# Designing a minibinder against a bacterial HPr family phosphocarrier protein

The target was a bacterial HPr family phosphocarrier protein.

Target sequence: MSELRAEVEVINKLGLHARAAGLLVKRAQEFKDAELHLSKDGYEVNGKSIMGVLTLAAAKGEKVLIRTSGNQAKELLDAMCKLFAAKFNEPE

Starting binder sequence: SIRKKVLILLKAYKNDSDRDAVANIAREALRSMSREKREEFIRILKEEATDEAGRRFAEEVLKGQ

Co-folded model of the target and the binder:
Amino acid sequence: MSELRAEVEVINKLGLHARAAGLLVKRAQEFKDAELHLSKDGYEVNGKSIMGVLTLAAAKGEKVLIRTSGNQAKELLDAMCKLFAAKFNEPE
Amino acid sequence: SIRKKVLILLKAYKNDSDRDAVANIAREALRSMSREKREEFIRILKEEATDEAGRRFAEEVLKGQ
């Protein structure tokens, strides 16, 4: 019913590499009542699938569209935006 | 497919700066598989892991079993 979306830029040096992807998926899975999709350059993946997120391979400077839906859509979107802004808790 | 998962993980291991993270992802995936799919994964991993990086990935993944 309600789909929320935000565009974020990858700002950590290593981008959406394995550690960052794992953190993203683990965080997303905490929101049982929401769905998450990430897209780059027209290619979309399930944000709760580690294999999907690994294939996205978004690099520093690239834009990612985040789409959430479901009862926890807002909370999940906010959590994802915070994670990108925090550089996936990486120092750089 | 199991082969697709193996190939994605091998590519990530070769190219990622945090190879331990890739190995941990692979071990978690294996833990969630049925015995039959896990055996298939291991067989394909040994088949596809023909260079030094691939063999090291296989060693790291199977050591955690």
């Amino acid at each position: 019913m309600s789909e929320l979306r935000a565009e974020v830029e990858v700002i950590n040096k290593l981008g959406l590499h394995a550690r960052a992807a794992g953190l993203l998926v683990k965080r997303a899975q905490e929101f049982k009542d929401a769905e998450l999709h990430l897209s780059k350059d027209g290619y979309e993946v399930n944000g709760k699938s580690i294999m999907g997120v690994l294939t996205l391979a978004a690099a520093k400077g690239e834009k990612v569209l985040i789409r959430t839906s479901g009862n926890q859509a807002k909370e999940l979107l906010d959590a994802m935006c915070k994670l990108f802004a925090a550089k996936f808790n990486e120092p750089e | 497919s199991i082969r697709k998962k193996v190939l994605i993980l091998l590519k990530a291991y070769k190219n990622d700066s945090d190879r331990d993270a890739v190995a941990n992802i692979a071990r978690e995936a294996l833990r969630s598989m049925s015995r039959e799919k896990r055996e298939e994964f291991i067989r394909i991993l040994k088949e596809e892991a023909t260079d030094e990086a691939g063999r090291r990935f296989a060693e790291e993944v199977l050591k955690g079993q």

Every structure and outcome described here was predicted by computer, and none was measured.

## The binder's loop and second helix

Round 1 made the binder substitutions Asp16→Glu and Ser17→Glu, and the variant ranked far worse than the starting design. In the loop between the binder's first two helices, Asp16 had hydrogen-bonded to the target's His17 and to the backbone of its Ala18, while also resting against Ala18. Ser17 had only grazed target Leu14 and His17. The variant could not be placed reliably, but glutamate's extra methylene may have pushed the carboxylate past its partners.

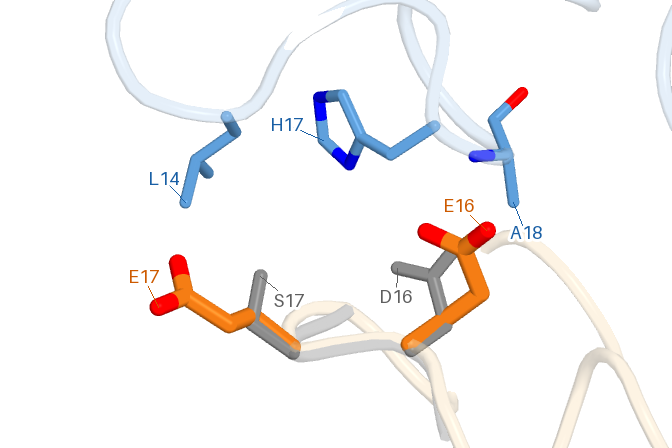
Asp16→Glu and Ser17→Glu laid onto the earlier design's pose near target Leu14, His17 and Ala18, with old side chains gray, new ones orange and target residues blue. Dashes in these pictures mark polar contacts in a single prediction; the text follows the consensus of the predictions, so the two can differ.

Round 2 combined Asp16→Glu, Ser17→Ala, Val22→Met and Ile25→Pro, and it also ranked far worse. Again no dependable binding mode emerged. In the second helix, Val22 had been at the edge of target Ala18, while Ile25 had lain against Ala18, Ile50 and Leu54. Proline probably distorted that helix, although the repeated Asp16 substitution was equally suspect.

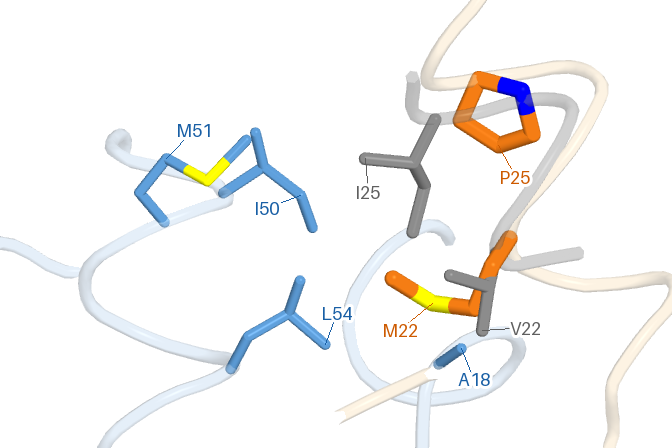
Ile25→Pro and Val22→Met laid onto the earlier design's pose beside target Ala18, Ile50, Met51 and Leu54.

With Asn24→Glu and Arg31→Ala in round 3, the design ranked better and became the parent sequence. Neither second-helix position held a lasting contact with the target before or after, but a salt bridge appeared between binder Glu28 and target Lys26. The effect was presumably indirect, perhaps through a more negative surface or through glutamate being a better helix former than asparagine.

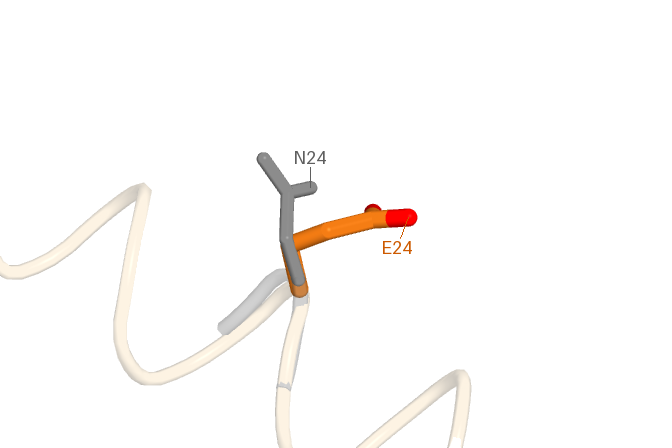
Asn24→Glu, with no target residue close enough to be drawn.

Round 4 introduced Ser17→Pro and Arg19→Lys into the binder, which ranked better, so both were kept. Pro17 settled against target Leu14, which serine had scarcely reached, and binder Asp16 gained packing against target His17. Lys19, like the arginine before it, had no steady partner on the target. The Glu28 salt bridge disappeared, so it was evidently dispensable. Proline may have stiffened the loop while offering the leucine a nonpolar ring.

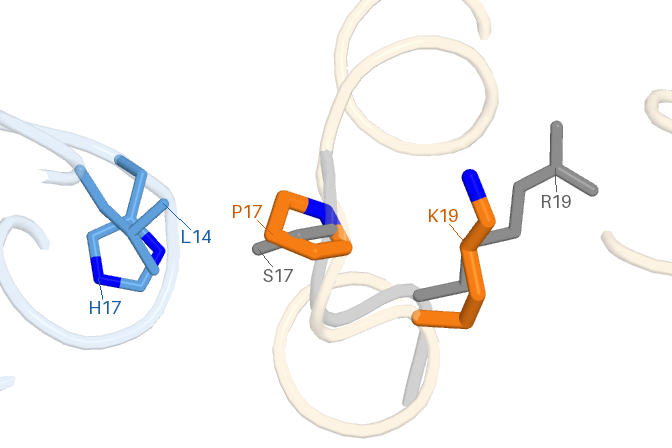
The binder's Ser17→Pro and Arg19→Lys near target Leu14 and His17.

Ala21→Val and Ala29→Val followed in round 5, giving a better-ranked design that became the parent sequence. Both alanines, in the second helix, had fallen just short of the target. Val21 now pressed against target Ala18 and Arg19, Val29 met Met51, and binder Ile8 picked up a contact with target Thr55. The added methyl groups seemed to fill small gaps, though the two contributions could not be separated.

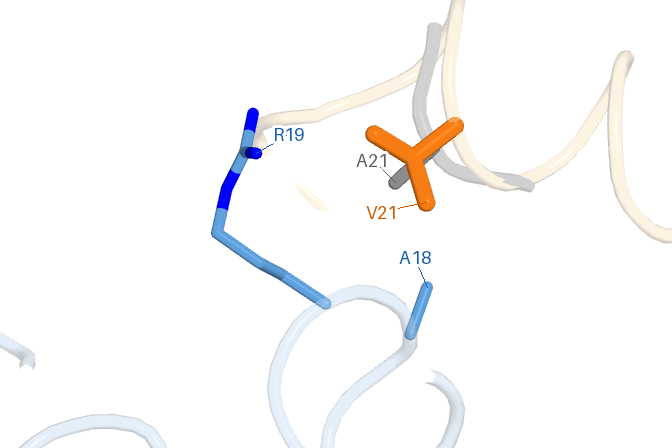
Ala21→Val beside target Ala18 and Arg19.

## The helical face over Met51 and Leu54

Round 6 brought Leu9→Phe, Ala12→Val, Arg27→Leu and Leu30→Ile. The result ranked better, and all four were carried forward. In the first helix, Phe9 kept leucine's contact with target Met51 and extended to Leu54, which Val12 also reached where alanine had not. Positions 27 and 30 stayed out of steady contact. Broader hydrophobic coverage plausibly outweighed the losses: binder Ile8 left target Thr55, and Asp16 gave up both its hydrogen bond and its packing with His17.

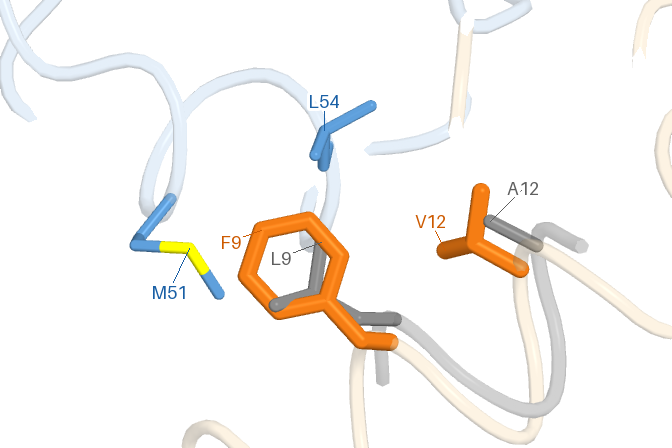
Leu9→Phe and Ala12→Val beside target Met51 and Leu54.

In round 7, Lys5→Tyr and Ile8→Leu left the ranking about level, and the parent sequence stood. Tyr5 leaned on target Met51 as the lysine had, while Leu8 spread from Met51 to Leu54 and Thr55. Touching more of the target brought no net benefit here, though one substitution could have masked the other.

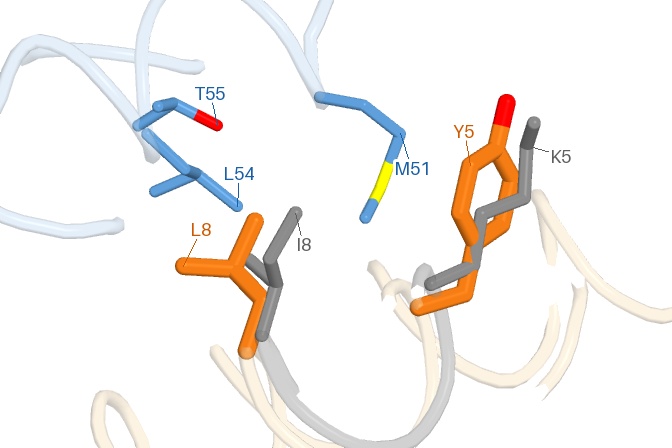
Ile8→Leu and Lys5→Tyr near target Met51, Leu54 and Thr55.

The round 8 variant, carrying Lys5→Asn, Ile8→Ser, Asp18→Asn and Val21→Gln, ranked far worse. Its position on the target was uncertain. In the parent sequence, Lys5 and Ile8 had covered target Met51, Val21 had lain against Ala18 and Arg19, and the loop's Asp18 had formed a salt bridge with that same arginine. Putting polar groups at three packing positions while neutralizing the charge probably removed too much at once.

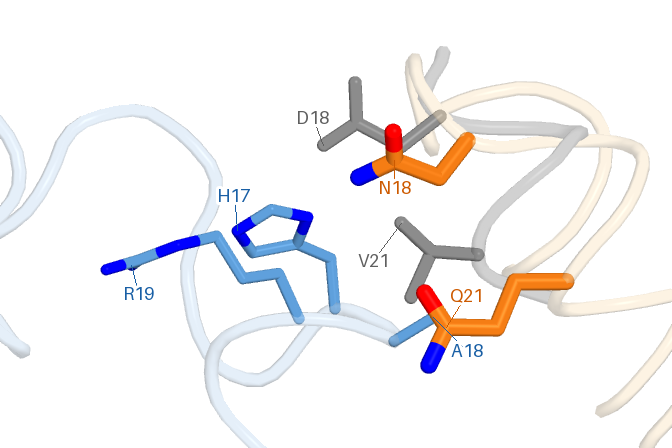
Val21→Gln and Asp18→Asn near target His17, Ala18 and Arg19.

Round 9 paired Lys5→Val with Phe9→Glu and ranked far worse. The short valine hardly reached target Met51, where lysine's long aliphatic stem had rested. Glu9 still met Met51 but lost Leu54. A carboxylate is costly to strip of water against a hydrophobic patch, which may have compounded the thinner packing.

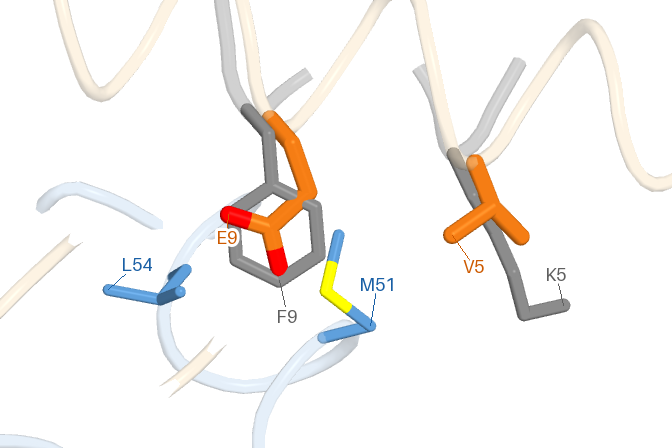
Phe9→Glu and Lys5→Val near target Met51 and Leu54.

Val12→Met and Ile25→Phe, in round 10, produced a design that ranked far worse. Met12 retained the contact with target Leu54, and Phe25 added Gly22 to isoleucine's partners, Ala18 and Ile50. Binder Asp16 even recovered its hydrogen bond to His17, but Val21 came away from target Arg19. The contacts alone hardly explained so large a drop; the bulkier side chains may have disturbed how the helices seated.

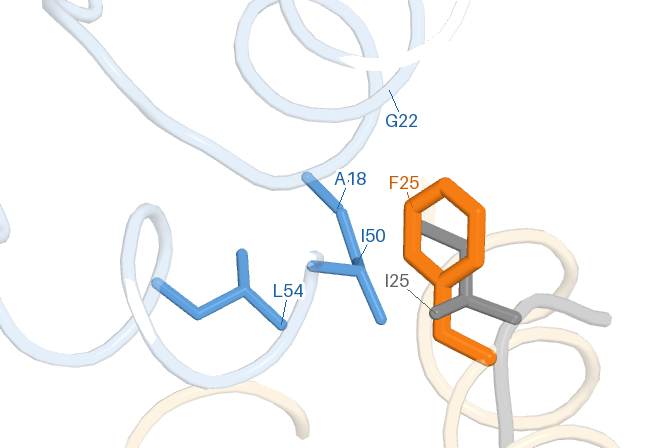
Ile25→Phe among target Ala18, Gly22, Ile50 and Leu54.

## The loop at Ala18 and Arg19, and the first helix

Round 11 tested Asp18→Tyr with Val21→Ile, and the variant ranked worse. Ile21 touched target Ala18 and Arg19 just as valine had. Tyr18 lay against target Leu14 and His17, but the salt bridge to Arg19 was gone. The new aromatic packing apparently did not repay the lost charge pair, although the larger isoleucine may have shared the cost.

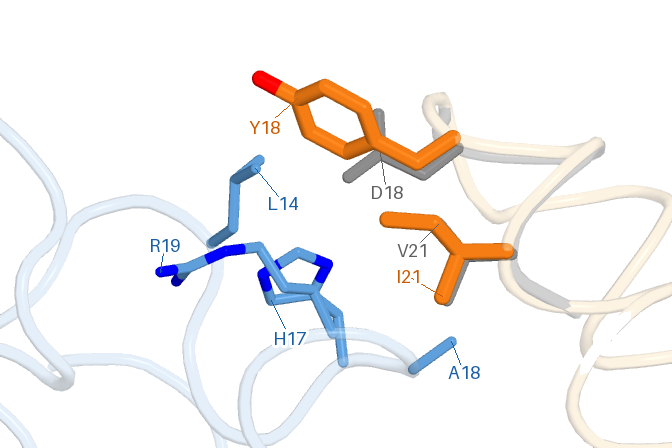
Val21→Ile and Asp18→Tyr near target Leu14, His17, Ala18 and Arg19.

Ile8→Asp and Asp16→His ranked far worse in round 12. No trustworthy complex was obtained. The first substitution put a charge where isoleucine had covered target Met51. The second replaced the carboxylate that had accepted a hydrogen bond from the backbone of target Ala18 with a bulkier ring. Either could have unseated the binder.

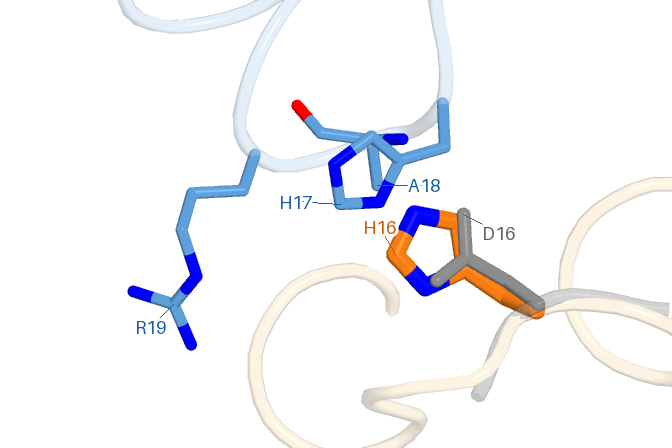
Asp16→His laid onto the earlier design's pose near target His17, Ala18 and Arg19.

For round 13 the substitutions were Lys5→Leu and Asp16→Glu, and the design ranked far worse. It too lacked a well-defined placement. Leucine seemed a chemically reasonable replacement for lysine's stem against target Met51, so suspicion fell more on Glu16, as in rounds 1 and 2. The hydrogen bond to the Ala18 backbone may have depended on aspartate's short reach.

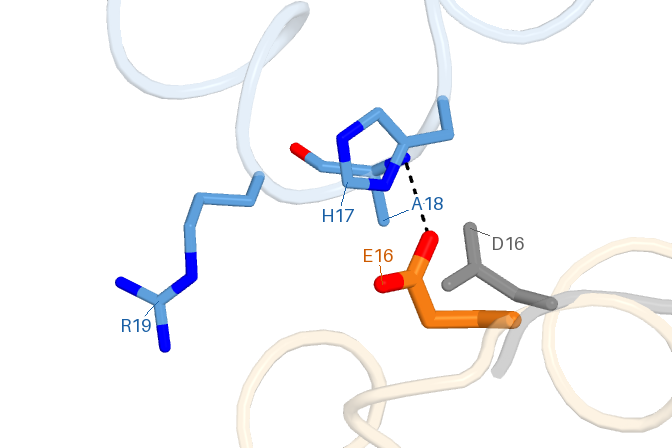
Asp16→Glu near target His17, Ala18 and Arg19.

Round 14 joined Ile8→Leu to Phe9→Tyr and ranked far worse. Both residues still touched target Met51, but Tyr9 lacked phenylalanine's contact with Leu54, and Leu8 did not extend there this time. Since Leu8 had been tolerated in round 7, the likelier cause was tyrosine's hydroxyl, which would be hard to satisfy in nonpolar surroundings.

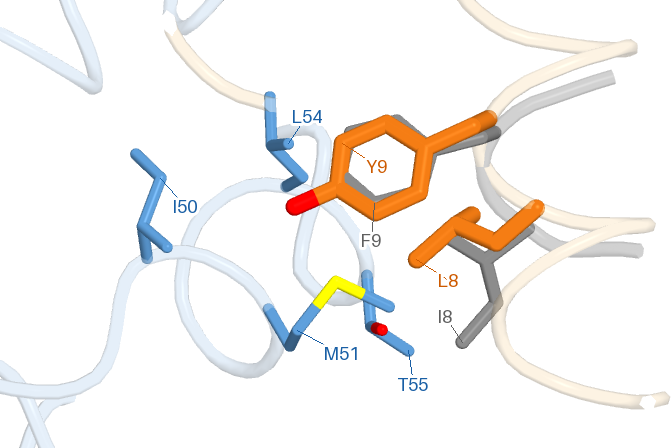
Phe9→Tyr and Ile8→Leu near target Ile50, Met51, Leu54 and Thr55.

Round 15 added Lys5→Glu and Ile8→Val to the earlier pair, Asp18→Tyr and Val21→Ile, and ranked worse than the parent sequence. Glu5 remained against target Met51, Val8 touched Met51 and Leu54, and Ile21 kept Ala18 and Arg19. Tyr18 again forfeited the salt bridge, this time resting only on His17. The resemblance to round 11 suggested that the shared pair carried most of the cost.

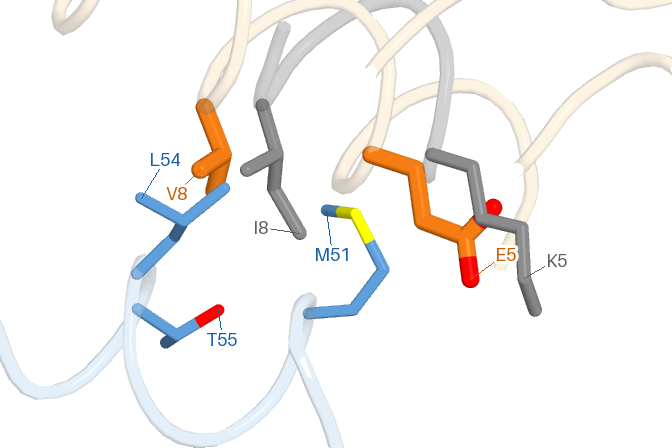
Ile8→Val and Lys5→Glu near target Met51, Leu54 and Thr55.

## The two helices and the connecting loop

In round 16, Ile8→Leu came with Ala23→Val, Glu28→Asp and Ser32→Lys. This design ranked better and became the parent sequence. Leu8 bridged target Met51 and Leu54, where isoleucine had touched only Met51. The three second-helix positions had no persistent target contact in either design. The wider packing may have helped, but Leu8 had brought no gain in its two earlier combinations, so indirect effects of the other substitutions could have mattered as much.

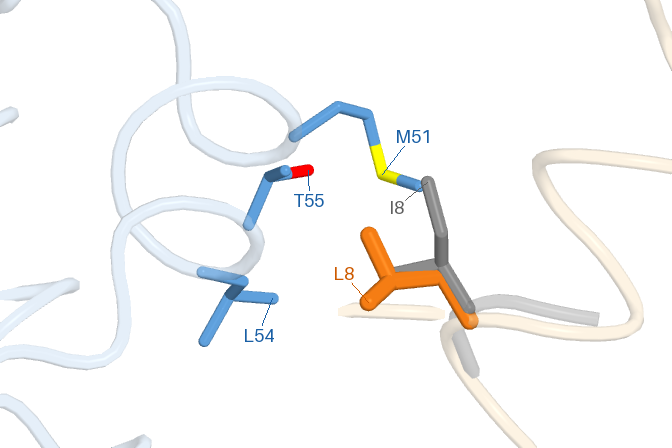
Ile8→Leu beside target Met51, Leu54 and Thr55.

Phe9→Leu, Asp16→Asn, Ile25→Val and Val29→Ala made up round 17, which ranked far worse. The binder had no convincing position on the target. Three side chains had shrunk: Phe9 and Val29, which had covered target Met51, and Ile25, which had met Ala18 and Ile50. Leu9 and Ala29 had been workable in the starting design, so the trouble may have been cumulative, or may have come from Val25 or the uncharged Asn16.

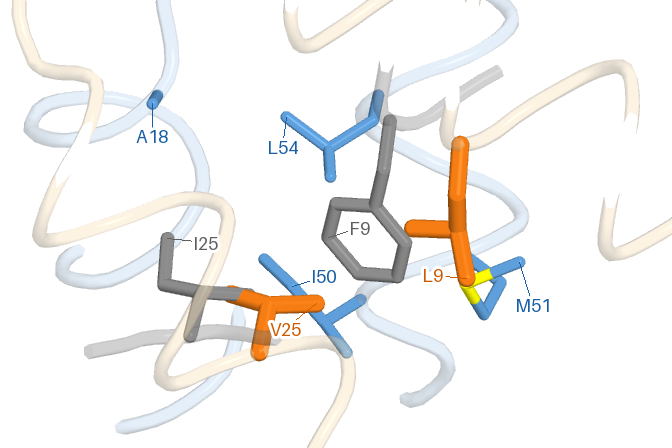
Ile25→Val and Phe9→Leu near target Ala18, Ile50, Met51 and Leu54.

Round 18 combined Asp16→Asn with Val29→Ile and ranked far worse. Asn16 kept the hydrogen bond to the backbone of target Ala18 and leaned on His17, while Ile29 added Ile50 to its Met51 contact. Around them the interface shifted. Binder Asp18 traded its salt bridge with target Arg19 for hydrogen bonds to His17 and the Arg19 backbone, Val21 left Arg19, and Ile25 left Ala18. A weaker, neutral acceptor at position 16 or crowding at position 29 could each have caused this.

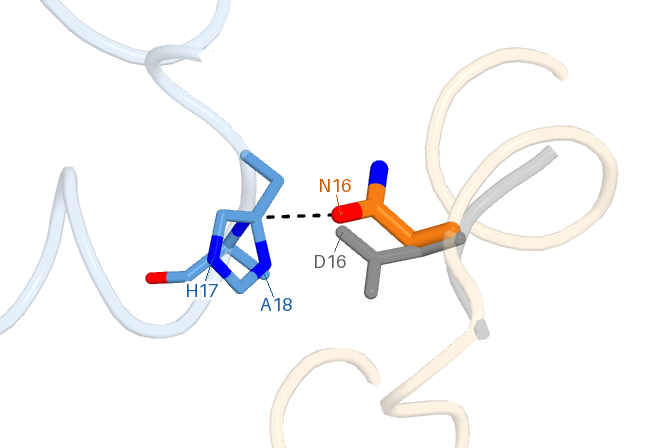
Asp16→Asn near target His17 and Ala18.

## What this target wants from a binder

The best design was that of round 16, which accumulated the substitutions of rounds 3, 4, 5, 6 and 16. It ranked far better than the start, and its interface was predicted with confidence.

Final binder sequence: SIRKKVLLFLKVYKNDPDKDVVVEIALDVIAKMSREKREEFIRILKEEATDEAGRRFAEEVLKGQ

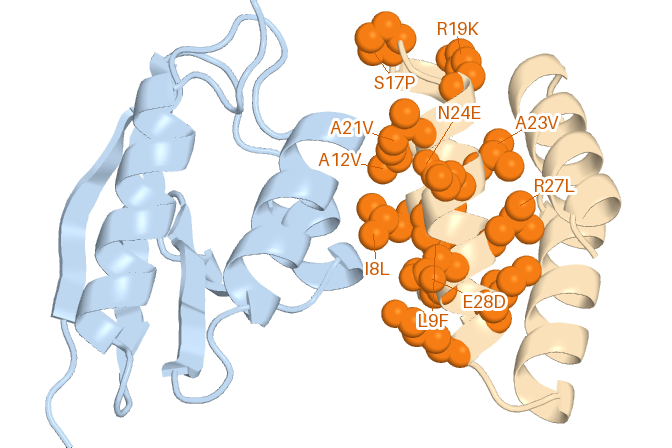
The whole final complex, with the target pale blue, the binder pale orange and the side chains that differ from the start as orange spheres.

The predictions favored a closely fitted hydrophobic face over the target's Ile50, Met51 and Leu54. Binder Leu8, Phe9, Val29 and the stem of Lys5 all met Met51, with Leu8 also reaching Leu54. Ile25 linked target Ile50 to Ala18, and Val21 covered Ala18 and Arg19. Position 5 tolerated tyrosine, whereas positions 8 and 9 did best with purely nonpolar side chains, and positions 21, 25 and 29 with modest branched ones.

In the binder's loop, the predictions favored Pro17 against target Leu14, flanked by two aspartates: Asp16 hydrogen-bonded to the backbone of target Ala18, and Asp18 paired with target Arg19. Every variant that replaced Asp16 ranked far worse, and every one that replaced Asp18 lost ground, although neither was ever changed alone.

The predictions argued against replacing either aspartate, placing polar groups at positions 8 and 9, putting proline at helical position 25, or enlarging residues such as Val12 and Ile25 that already reached the target. Extra contacts were no guarantee of a better rank, and predicted binding was best when added packing left both loop aspartates in place.